Designing a nanobody against PemK

The target is the growth inhibitor PemK from an unclassified Mesorhizobium, possibly one domain of it: MADIPANGSIIRFPYLWAWQRDKGETEGRKSRPVCMVLAIPSGNQTNLILLAISGTPPRSDQTALEIPQLECRRAGIRDWKDAWITVSEFNHDIAEHSFYYDPNTEVLGSFSKGFLAKVAAAFKPFLARPSARISRTD

The starting nanobody is: QVQLVQSGGGLVQAGGSLRLSCAASVRISTFSYMGWYRQAPGKQRELVADINRRGRTLYADSGKGRFTISRDNAKNTVYLQMNRLKPEDTAVYYCHAYKVNTDEDVAWGQGTQVTVSS

The two are predicted to dock like this:
């Protein structure tokens, strides 16, 4: 079993946006910082819920939280002038057999427990929405 | 500088097989992925297959079921076994190595021609 970073850990991941998926893209070749907001055990597998961090304001079809500068520092992205975490979509992956998740990935930092709680609360309504899920397990 | 040296390729009749090799100048465990893209005349470069540090693989639909990517850490080499080749597999094949942490393809091979005759 690979070591899974704690919830709230920030890693680089080849995140695939919903708009890319809708255009038929499958790979998300460009890595970006993501927050691993949840690692959910299910049987012999660990489901990863990954939220994208962007230096660009959200699109009109996205919901995001602005990341305070102190949280950017904690997350290992202190050089970013402005940053948002997108809560209206997520990548889903399975740690044990993913092509995309690298268990040797460097952890860049983590959000404070208080900010992670805000992120989790904002994300919760989207977790059950099928359109918000971008599966990387195919 | 990281260098990827390709070998294999050539001319083969449809239905035949080829194995491409890509040898790295450094330990291949330093890369997140290695694999191949291909480019036919007048077309965009497209993914063929990738293999990650754990040996997990990703295949484009065009070669799925016919192509197998593998790695040999001791030889610092990645292989693409191509079976049941079709004329539409004719292209220049480029090996690549990618690092997630820096979001960059750190090296590309020189290219090798694969030509499948009917």
């Amino acid at each position: 079993m690979a070591d899974i970073p704690a919830n709230g850990s920030i890693i680089r991941f080849p995140y695939l946006w919903a708009w890319q998926r809708d255009k038929g893209e499958t790979e998300g070749r460009k890595s970006r910082p993501v927050c691993m907001v949840l690692a959910i055990p299910s049987g012999n597998q660990t489901n990863l819920i990954l939220l994208a961090i962007s230096g660009t304001p959200p699109r009109s079809d996205q919901t995001a939280l602005e990341i305070p500068q102190l949280e950017c520092r904690r997350a290992g992205i202190r050089d970013w002038k402005d940053a948002w975490i997108t809560v209206s979509e997520f990548n889903h992956d399975i740690a044990e057999h993913s092509f995309y998740y690298d268990p040797n990935t460097e952890v860049l930092g983590s959000f404070s427990k208080g900010f992670l709680a805000k992120v989790a609360a904002a994300f919760k309504p989207f977790l059950a929405r099928p359109s918000a899920r971008i599966s990387r397990t195919d | 500088q990281v260098q990827l040296v390709q070998s294999g390729g050539g001319l083969v009749q449809a239905g035949g097989s080829l194995r491409l090799s890509c040898a790295a100048s450094v330990r291949i465990s330093t890369f997140s992925y290695m694999g191949w893209y291909r480019q036919a005349p007048g077309k965009q470069r497209e993914l063929v297959a990738d293999i990650n540090r754990r040996g997990r693989t990703l295949y484009a639909d065009s070669g799925k079921g016919r192509f197998t990517i593998s790695r040999d850490n001791a030889k610092n080499t990645v292989y693409l076994q191509m079976n049941r080749l079709k004329p539409e597999d004719t292209a220049v094949y480029y090996c690549h190595a990618y690092k997630v942490n820096t979001d960059e393809d750190v090296a590309w091979g020189q290219g090798t021609q694969v030509t499948v005759s009917s």

Numbering runs sequentially along each chain, following no antibody scheme. All structures and changes in binding here are predictions, not measurements.

The binder's CDR2 lies along the target loop from Ala95 to Pro103, with several side chains gathered around target Phe99. Its CDR3 meets target Arg12, Lys30 and Ser31, while its framework touches target Glu27 and Arg29. Each candidate changes the running best, initially this design. Residues are the binder's unless marked as the target's.

1. Problem: Arg56 hydrogen-bonds to target Glu96's backbone and packs against target His97 and Phe99, Tyr98 bonds to target Ser31's backbone, and Asp105 has no steady contact. With p.Arg56Asn, p.Tyr98Asp and p.Asp105Gln, would predicted binding strengthen?

Solution: No, it would weaken greatly, leaving no reliable pose. The shorter side chains at 56 and 98 may fall short of their partners.

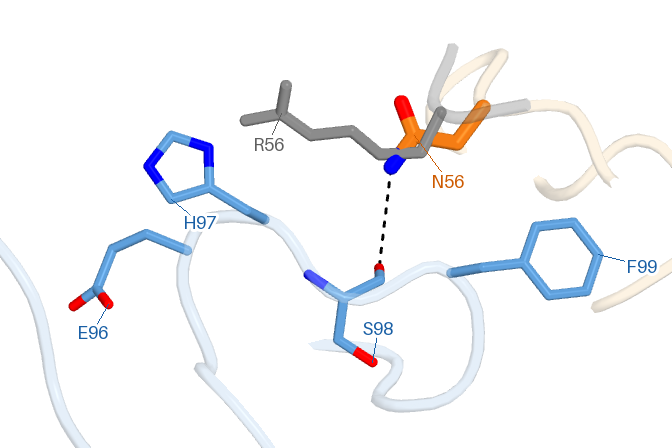
p.Arg56Asn beside target Glu96, His97 and Phe99, with the old side chain gray, the new orange and the target blue. Here and below, any dashes link polar atoms that lie close in one sampled model; the text follows the consensus of the predictions, so the two can differ.

2. Problem: Arg53 forms a salt bridge with target Asp102, Thr57 grazes target Phe99, and Tyr98 bonds to target Ser31. Does the p.Arg53Lys, p.Thr57Ile, p.Tyr98Lys candidate lose predicted affinity?

Solution: Yes, affinity is lost. Lys53 only brushes target Asp102, Ile57 still grazes target Phe99, and Lys98 bonds to target Gly28's backbone. Arg54 takes over the salt bridge but releases target Ala95, and Asp103 leaves target Ser31. These losses probably outweigh the gains.

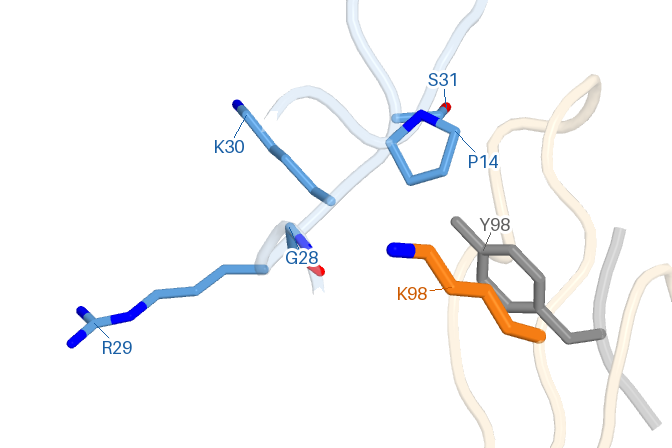
p.Tyr98Lys near target Gly28 and Ser31.

3. Problem: His96 has no steady contact, Tyr98 bonds to target Ser31, and Asn101 skims target Arg12, Thr105 and Glu106. Are p.His96Gln, p.Tyr98Ile and p.Asn101Trp bad news for predicted binding?

Solution: Yes, very bad news: no dependable pose emerges. Isoleucine lacks tyrosine's hydroxyl, and tryptophan may be too bulky.

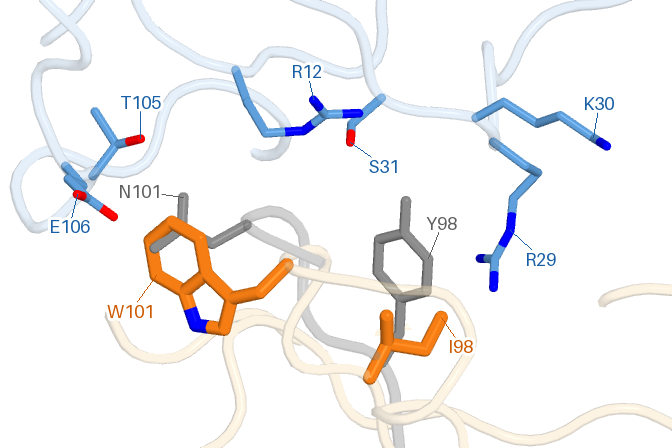
p.Asn101Trp and p.Tyr98Ile, overlaid on the earlier pose, near target Arg12, Ser31 and Thr105.

4. Problem: Tyr33 packs against target Phe99. Arg54 bonds to the backbone of target Ala95, Ser98 and Tyr101, and Val100 touches target Arg12 and Ser31. Is the p.Tyr33Leu, p.Arg54Asn, p.Val100Met candidate predicted to bind more strongly or more weakly than the running best?

Solution: Much more weakly, with no settled pose. Asparagine probably cannot span the backbone oxygens that arginine's long, many-donor side chain reaches.

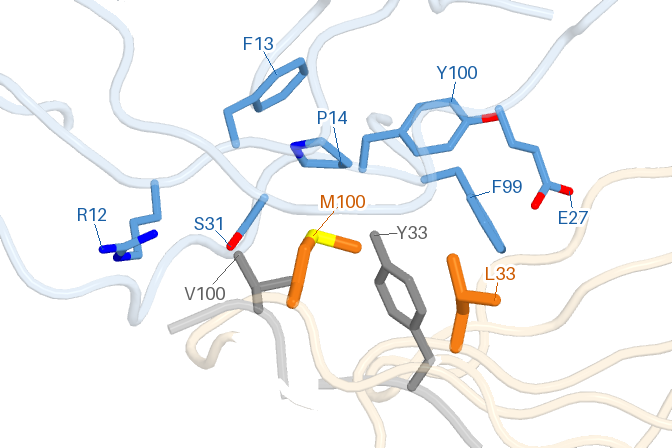
p.Val100Met and p.Tyr33Leu near target Arg12 and Phe99.

5. Problem: If the same contacts were altered by p.Tyr33Leu, p.Arg54Asn and p.Val100Gln, would you expect a stronger or weaker binder?

Solution: Far weaker in the model, again without a trustworthy pose. A polar residue at 100 brings no rescue, so the shared changes are suspect, though both replacements for valine could also fit badly.

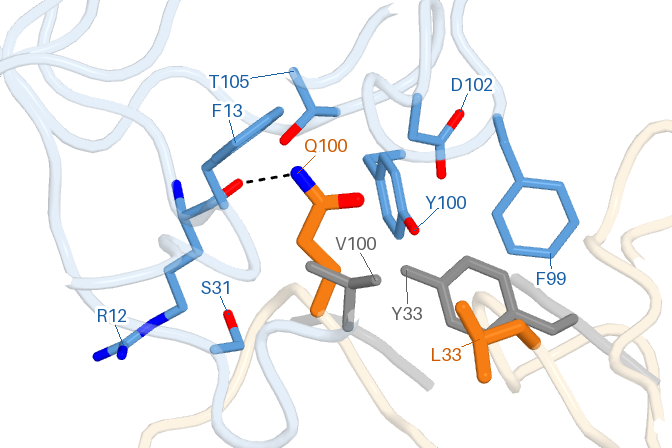
p.Val100Gln and p.Tyr33Leu near target Arg12, Ser31 and Phe99.

6. Problem: Arg54 holds the target backbone, Val100 rests against target Arg12, and Asp103 touches target Lys30 and bonds to target Ser31. With p.Arg54Asn, p.Val100Leu and p.Asp103Ala, would predicted binding strengthen?

Solution: No, it would drop sharply, with no clear pose. Keeping Tyr33 is not enough. Positions 54 and 100 again change together, so their effects remain entangled.

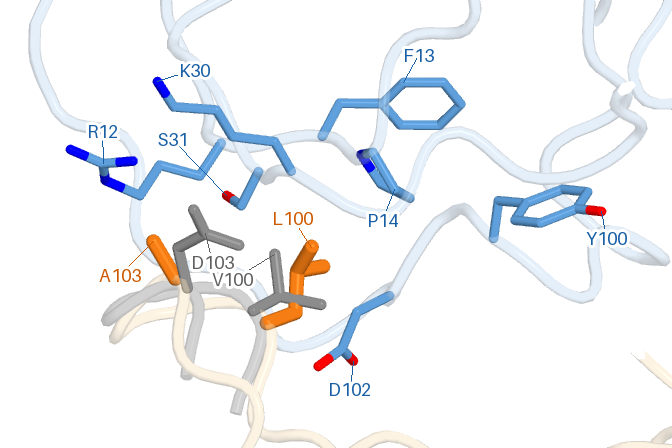
p.Val100Leu and p.Asp103Ala near target Arg12, Lys30 and Ser31.

7. Problem: Asn52, Arg56 and Leu58 all touch target Phe99, and the first two also bond to the target backbone. Does the p.Asn52Met, p.Arg56Tyr, p.Leu58Lys candidate lose predicted affinity?

Solution: Yes, heavily, and its placement is uncertain. Methionine cannot supply asparagine's hydrogen bond, and lysine puts charge beside an aromatic patch; either could hurt.

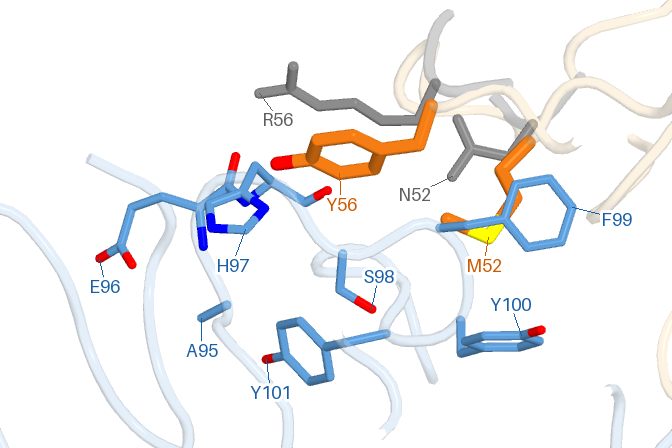
p.Arg56Tyr and p.Asn52Met, overlaid on the earlier pose, near target Glu96, His97 and Phe99.

8. Problem: Leu58 packs against target Phe99 and Tyr100, while Tyr98 and Asp103 bond to target Ser31. Are p.Leu58Tyr, p.Tyr98Thr and p.Asp103Ser bad news for predicted binding?

Solution: Yes, severely so, with no credible pose. Shortening both side chains that bond to target Ser31 plausibly loosens CDR3.

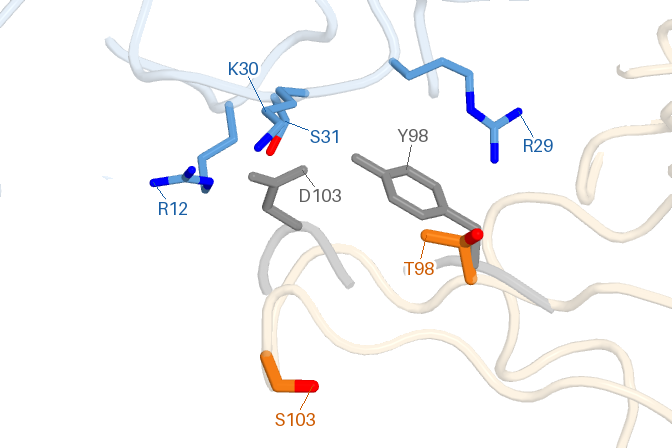
p.Asp103Ser and p.Tyr98Thr, overlaid on the earlier pose, near target Lys30 and Ser31.

9. Problem: Tyr33 packs against target Phe99, while Gly55 and Lys99 have no steady contacts. Is the p.Tyr33Arg, p.Gly55Ser, p.Lys99Arg candidate a stronger or weaker predicted binder than the running best?

Solution: Neither, about on par, so the starting design stays. Arg33 keeps the packing, perhaps because its flat, charged tip suits an aromatic ring. Ser55 and Arg99 make no steady contacts, and gains and losses elsewhere seem to cancel.

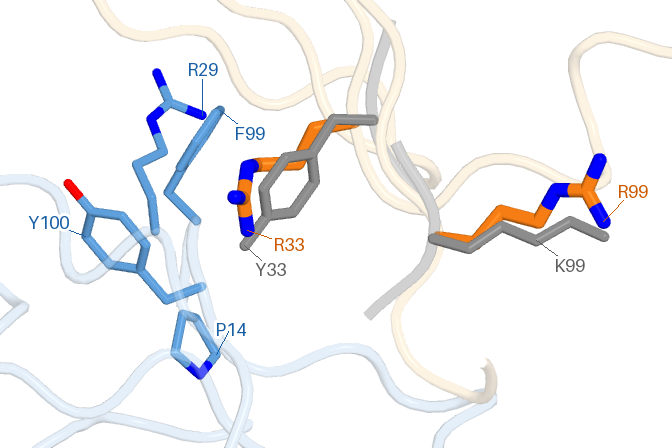
p.Tyr33Arg and p.Lys99Arg with target Arg29 and Phe99.

10. Problem: Tyr33 touches target Phe99, Gly55 has no steady partner, and Asp103 touches target Lys30 and Ser31. Would you expect p.Tyr33Arg, p.Gly55Ser and p.Asp103Asn to give a stronger or weaker binder?

Solution: Stronger in the model, and all three changes carry forward. Their own contacts persist, while Val100 gains target Asp102, and Asn101 packs against target Thr105 and bonds to target Glu106's backbone. Comparison with candidate 9 suggests that neutral Asn103 helps CDR3 settle, although position 99 also differs.

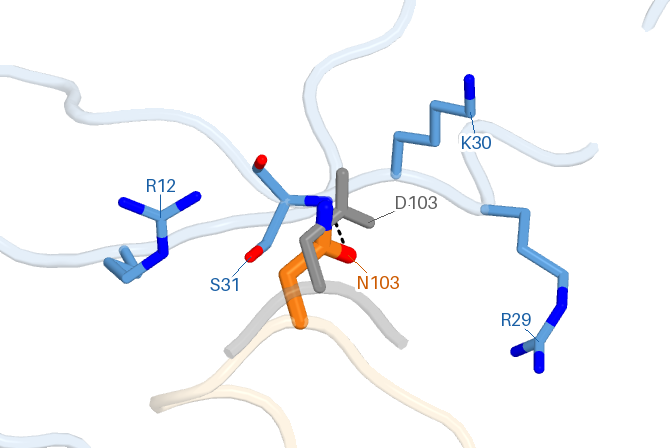
p.Asp103Asn near target Lys30 and Ser31.

11. Problem: In the new running best, Arg53 pairs with target Asp102 and touches target Asn104, His96 has no steady contact, and Asn103 bonds to target Ser31. With p.Arg53Ser, p.His96Tyr and p.Asn103Asp, would predicted binding strengthen?

Solution: No, it would weaken greatly, with no reliable pose. Earlier designs dock with Asp103, so the lost salt bridge or the larger residue at 96 seems likelier to be responsible.

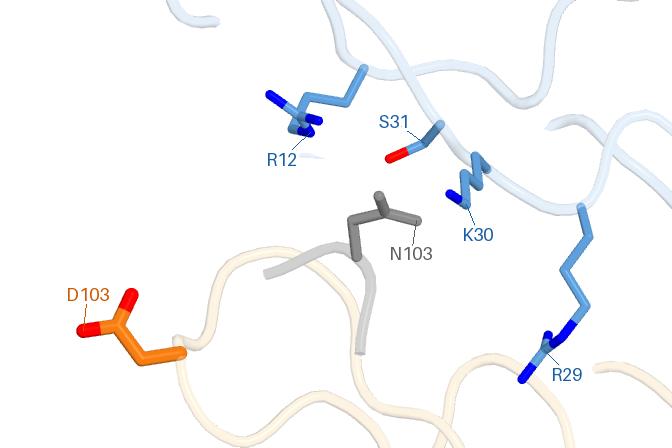
p.Asn103Asp, overlaid on the earlier pose, near target Lys30 and Ser31.

12. Problem: Thr57 grazes target Phe99, His96 has no steady partner, and Tyr98 now only brushes target Arg29 and Ser31. Does the p.Thr57Phe, p.His96Glu, p.Tyr98Glu candidate lose predicted affinity?

Solution: Yes, a great deal, and no pose is convincing. Such light contacts do not explain it; the two added charges might disturb CDR3's shape.

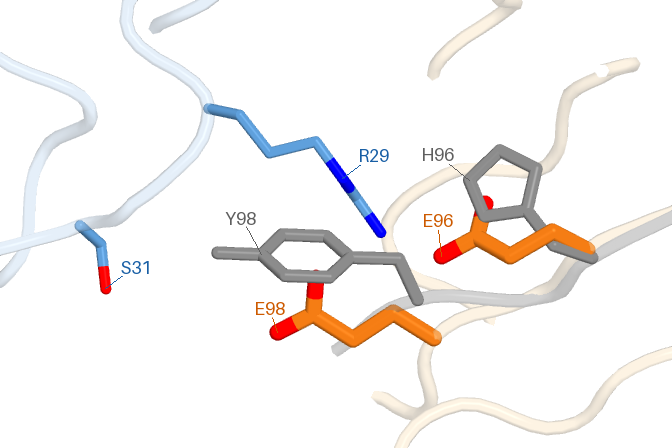
p.Tyr98Glu and p.His96Glu, overlaid on the earlier pose, near target Arg29 and Ser31.

13. Problem: Ser32 bonds to target Asp102, Asp50 touches target Phe99 near the like-charged target Glu27, and Asp105 has no steady contact. Are p.Ser32Asp, p.Asp50Arg and p.Asp105Asn bad news for predicted binding?

Solution: Yes, very bad news, with no dependable placement. Asp32 may repel target Asp102, and Arg50, despite complementing target Glu27, may crowd the interface.

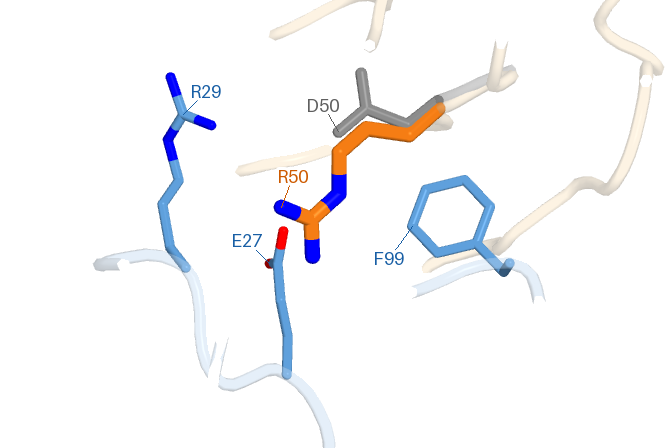
p.Asp50Arg, overlaid on the earlier pose, near target Glu27 and Phe99.

14. Problem: Asn52 bonds to the backbone of target Ser98 and Phe99, Arg56 bonds to target His97, and Leu58 packs against target Phe99 and Tyr100. Is the p.Asn52Phe, p.Arg56Met, p.Leu58Ile candidate a stronger or weaker predicted binder than the running best?

Solution: Much weaker, without a settled pose. Hydrophobic packing apparently cannot replace these hydrogen bonds.

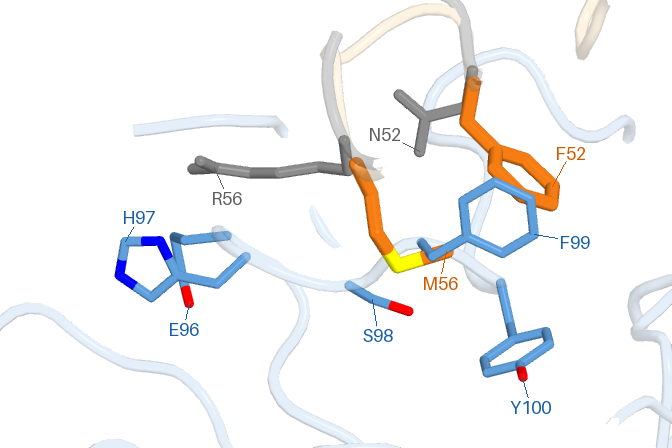
p.Arg56Met and p.Asn52Phe, overlaid on the earlier pose, near target His97, Ser98 and Phe99.

15. Problem: Thr30, Lys99 and Glu104 have no steady target contacts. Would you expect p.Thr30Ser, p.Lys99Asp and p.Glu104Asp to give a stronger or weaker binder?

Solution: Stronger in the model, and all three are kept. Asp104 packs against target Lys30, a suitable charge partner, while Ser30 stays uninvolved. Yet Asp99 sits near the like-charged target Asp102, and Asn103 leaves target Lys30 and Ser31, so contacts only partly explain the gain.

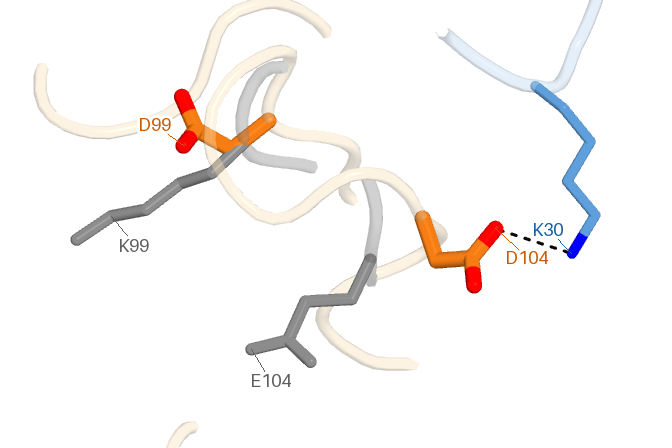
p.Glu104Asp and p.Lys99Asp with target Lys30.

Candidate 15, which includes candidate 10's changes, is the best overall. Its predicted binding is far better than the starting design's, with moderate confidence in the interface: QVQLVQSGGGLVQAGGSLRLSCAASVRISSFSRMGWYRQAPGKQRELVADINRRSRTLYADSGKGRFTISRDNAKNTVYLQMNRLKPEDTAVYYCHAYDVNTNDDVAWGQGTQVTVSS

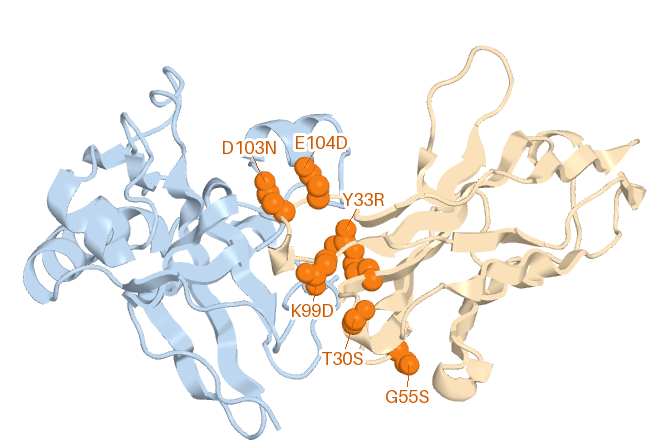
The final complex, target pale blue and binder pale orange, with side chains that differ from the start as orange spheres.

Because changes come in groups, advice on single positions is inference. The predictions favor hydrogen-bond donors along the target's Ala95 to Tyr101 stretch, supplied by binder Asn52, Arg54 and Arg56. Target Phe99 takes packing from Leu58, Asp50 and arginine or tyrosine at 33, while target Asp102 suits Arg53 and Ser32. In CDR3, the predictions favor compact Val100 and polar Asn103 against target Arg12, Asn101 along target Asn104 to Glu106, and Asp104 beside target Lys30. They disfavor shortening the CDR2 arginines, making positions 52 and 56 hydrophobic, and replacing His96 or Tyr98, even though those two contribute little direct contact in the final design.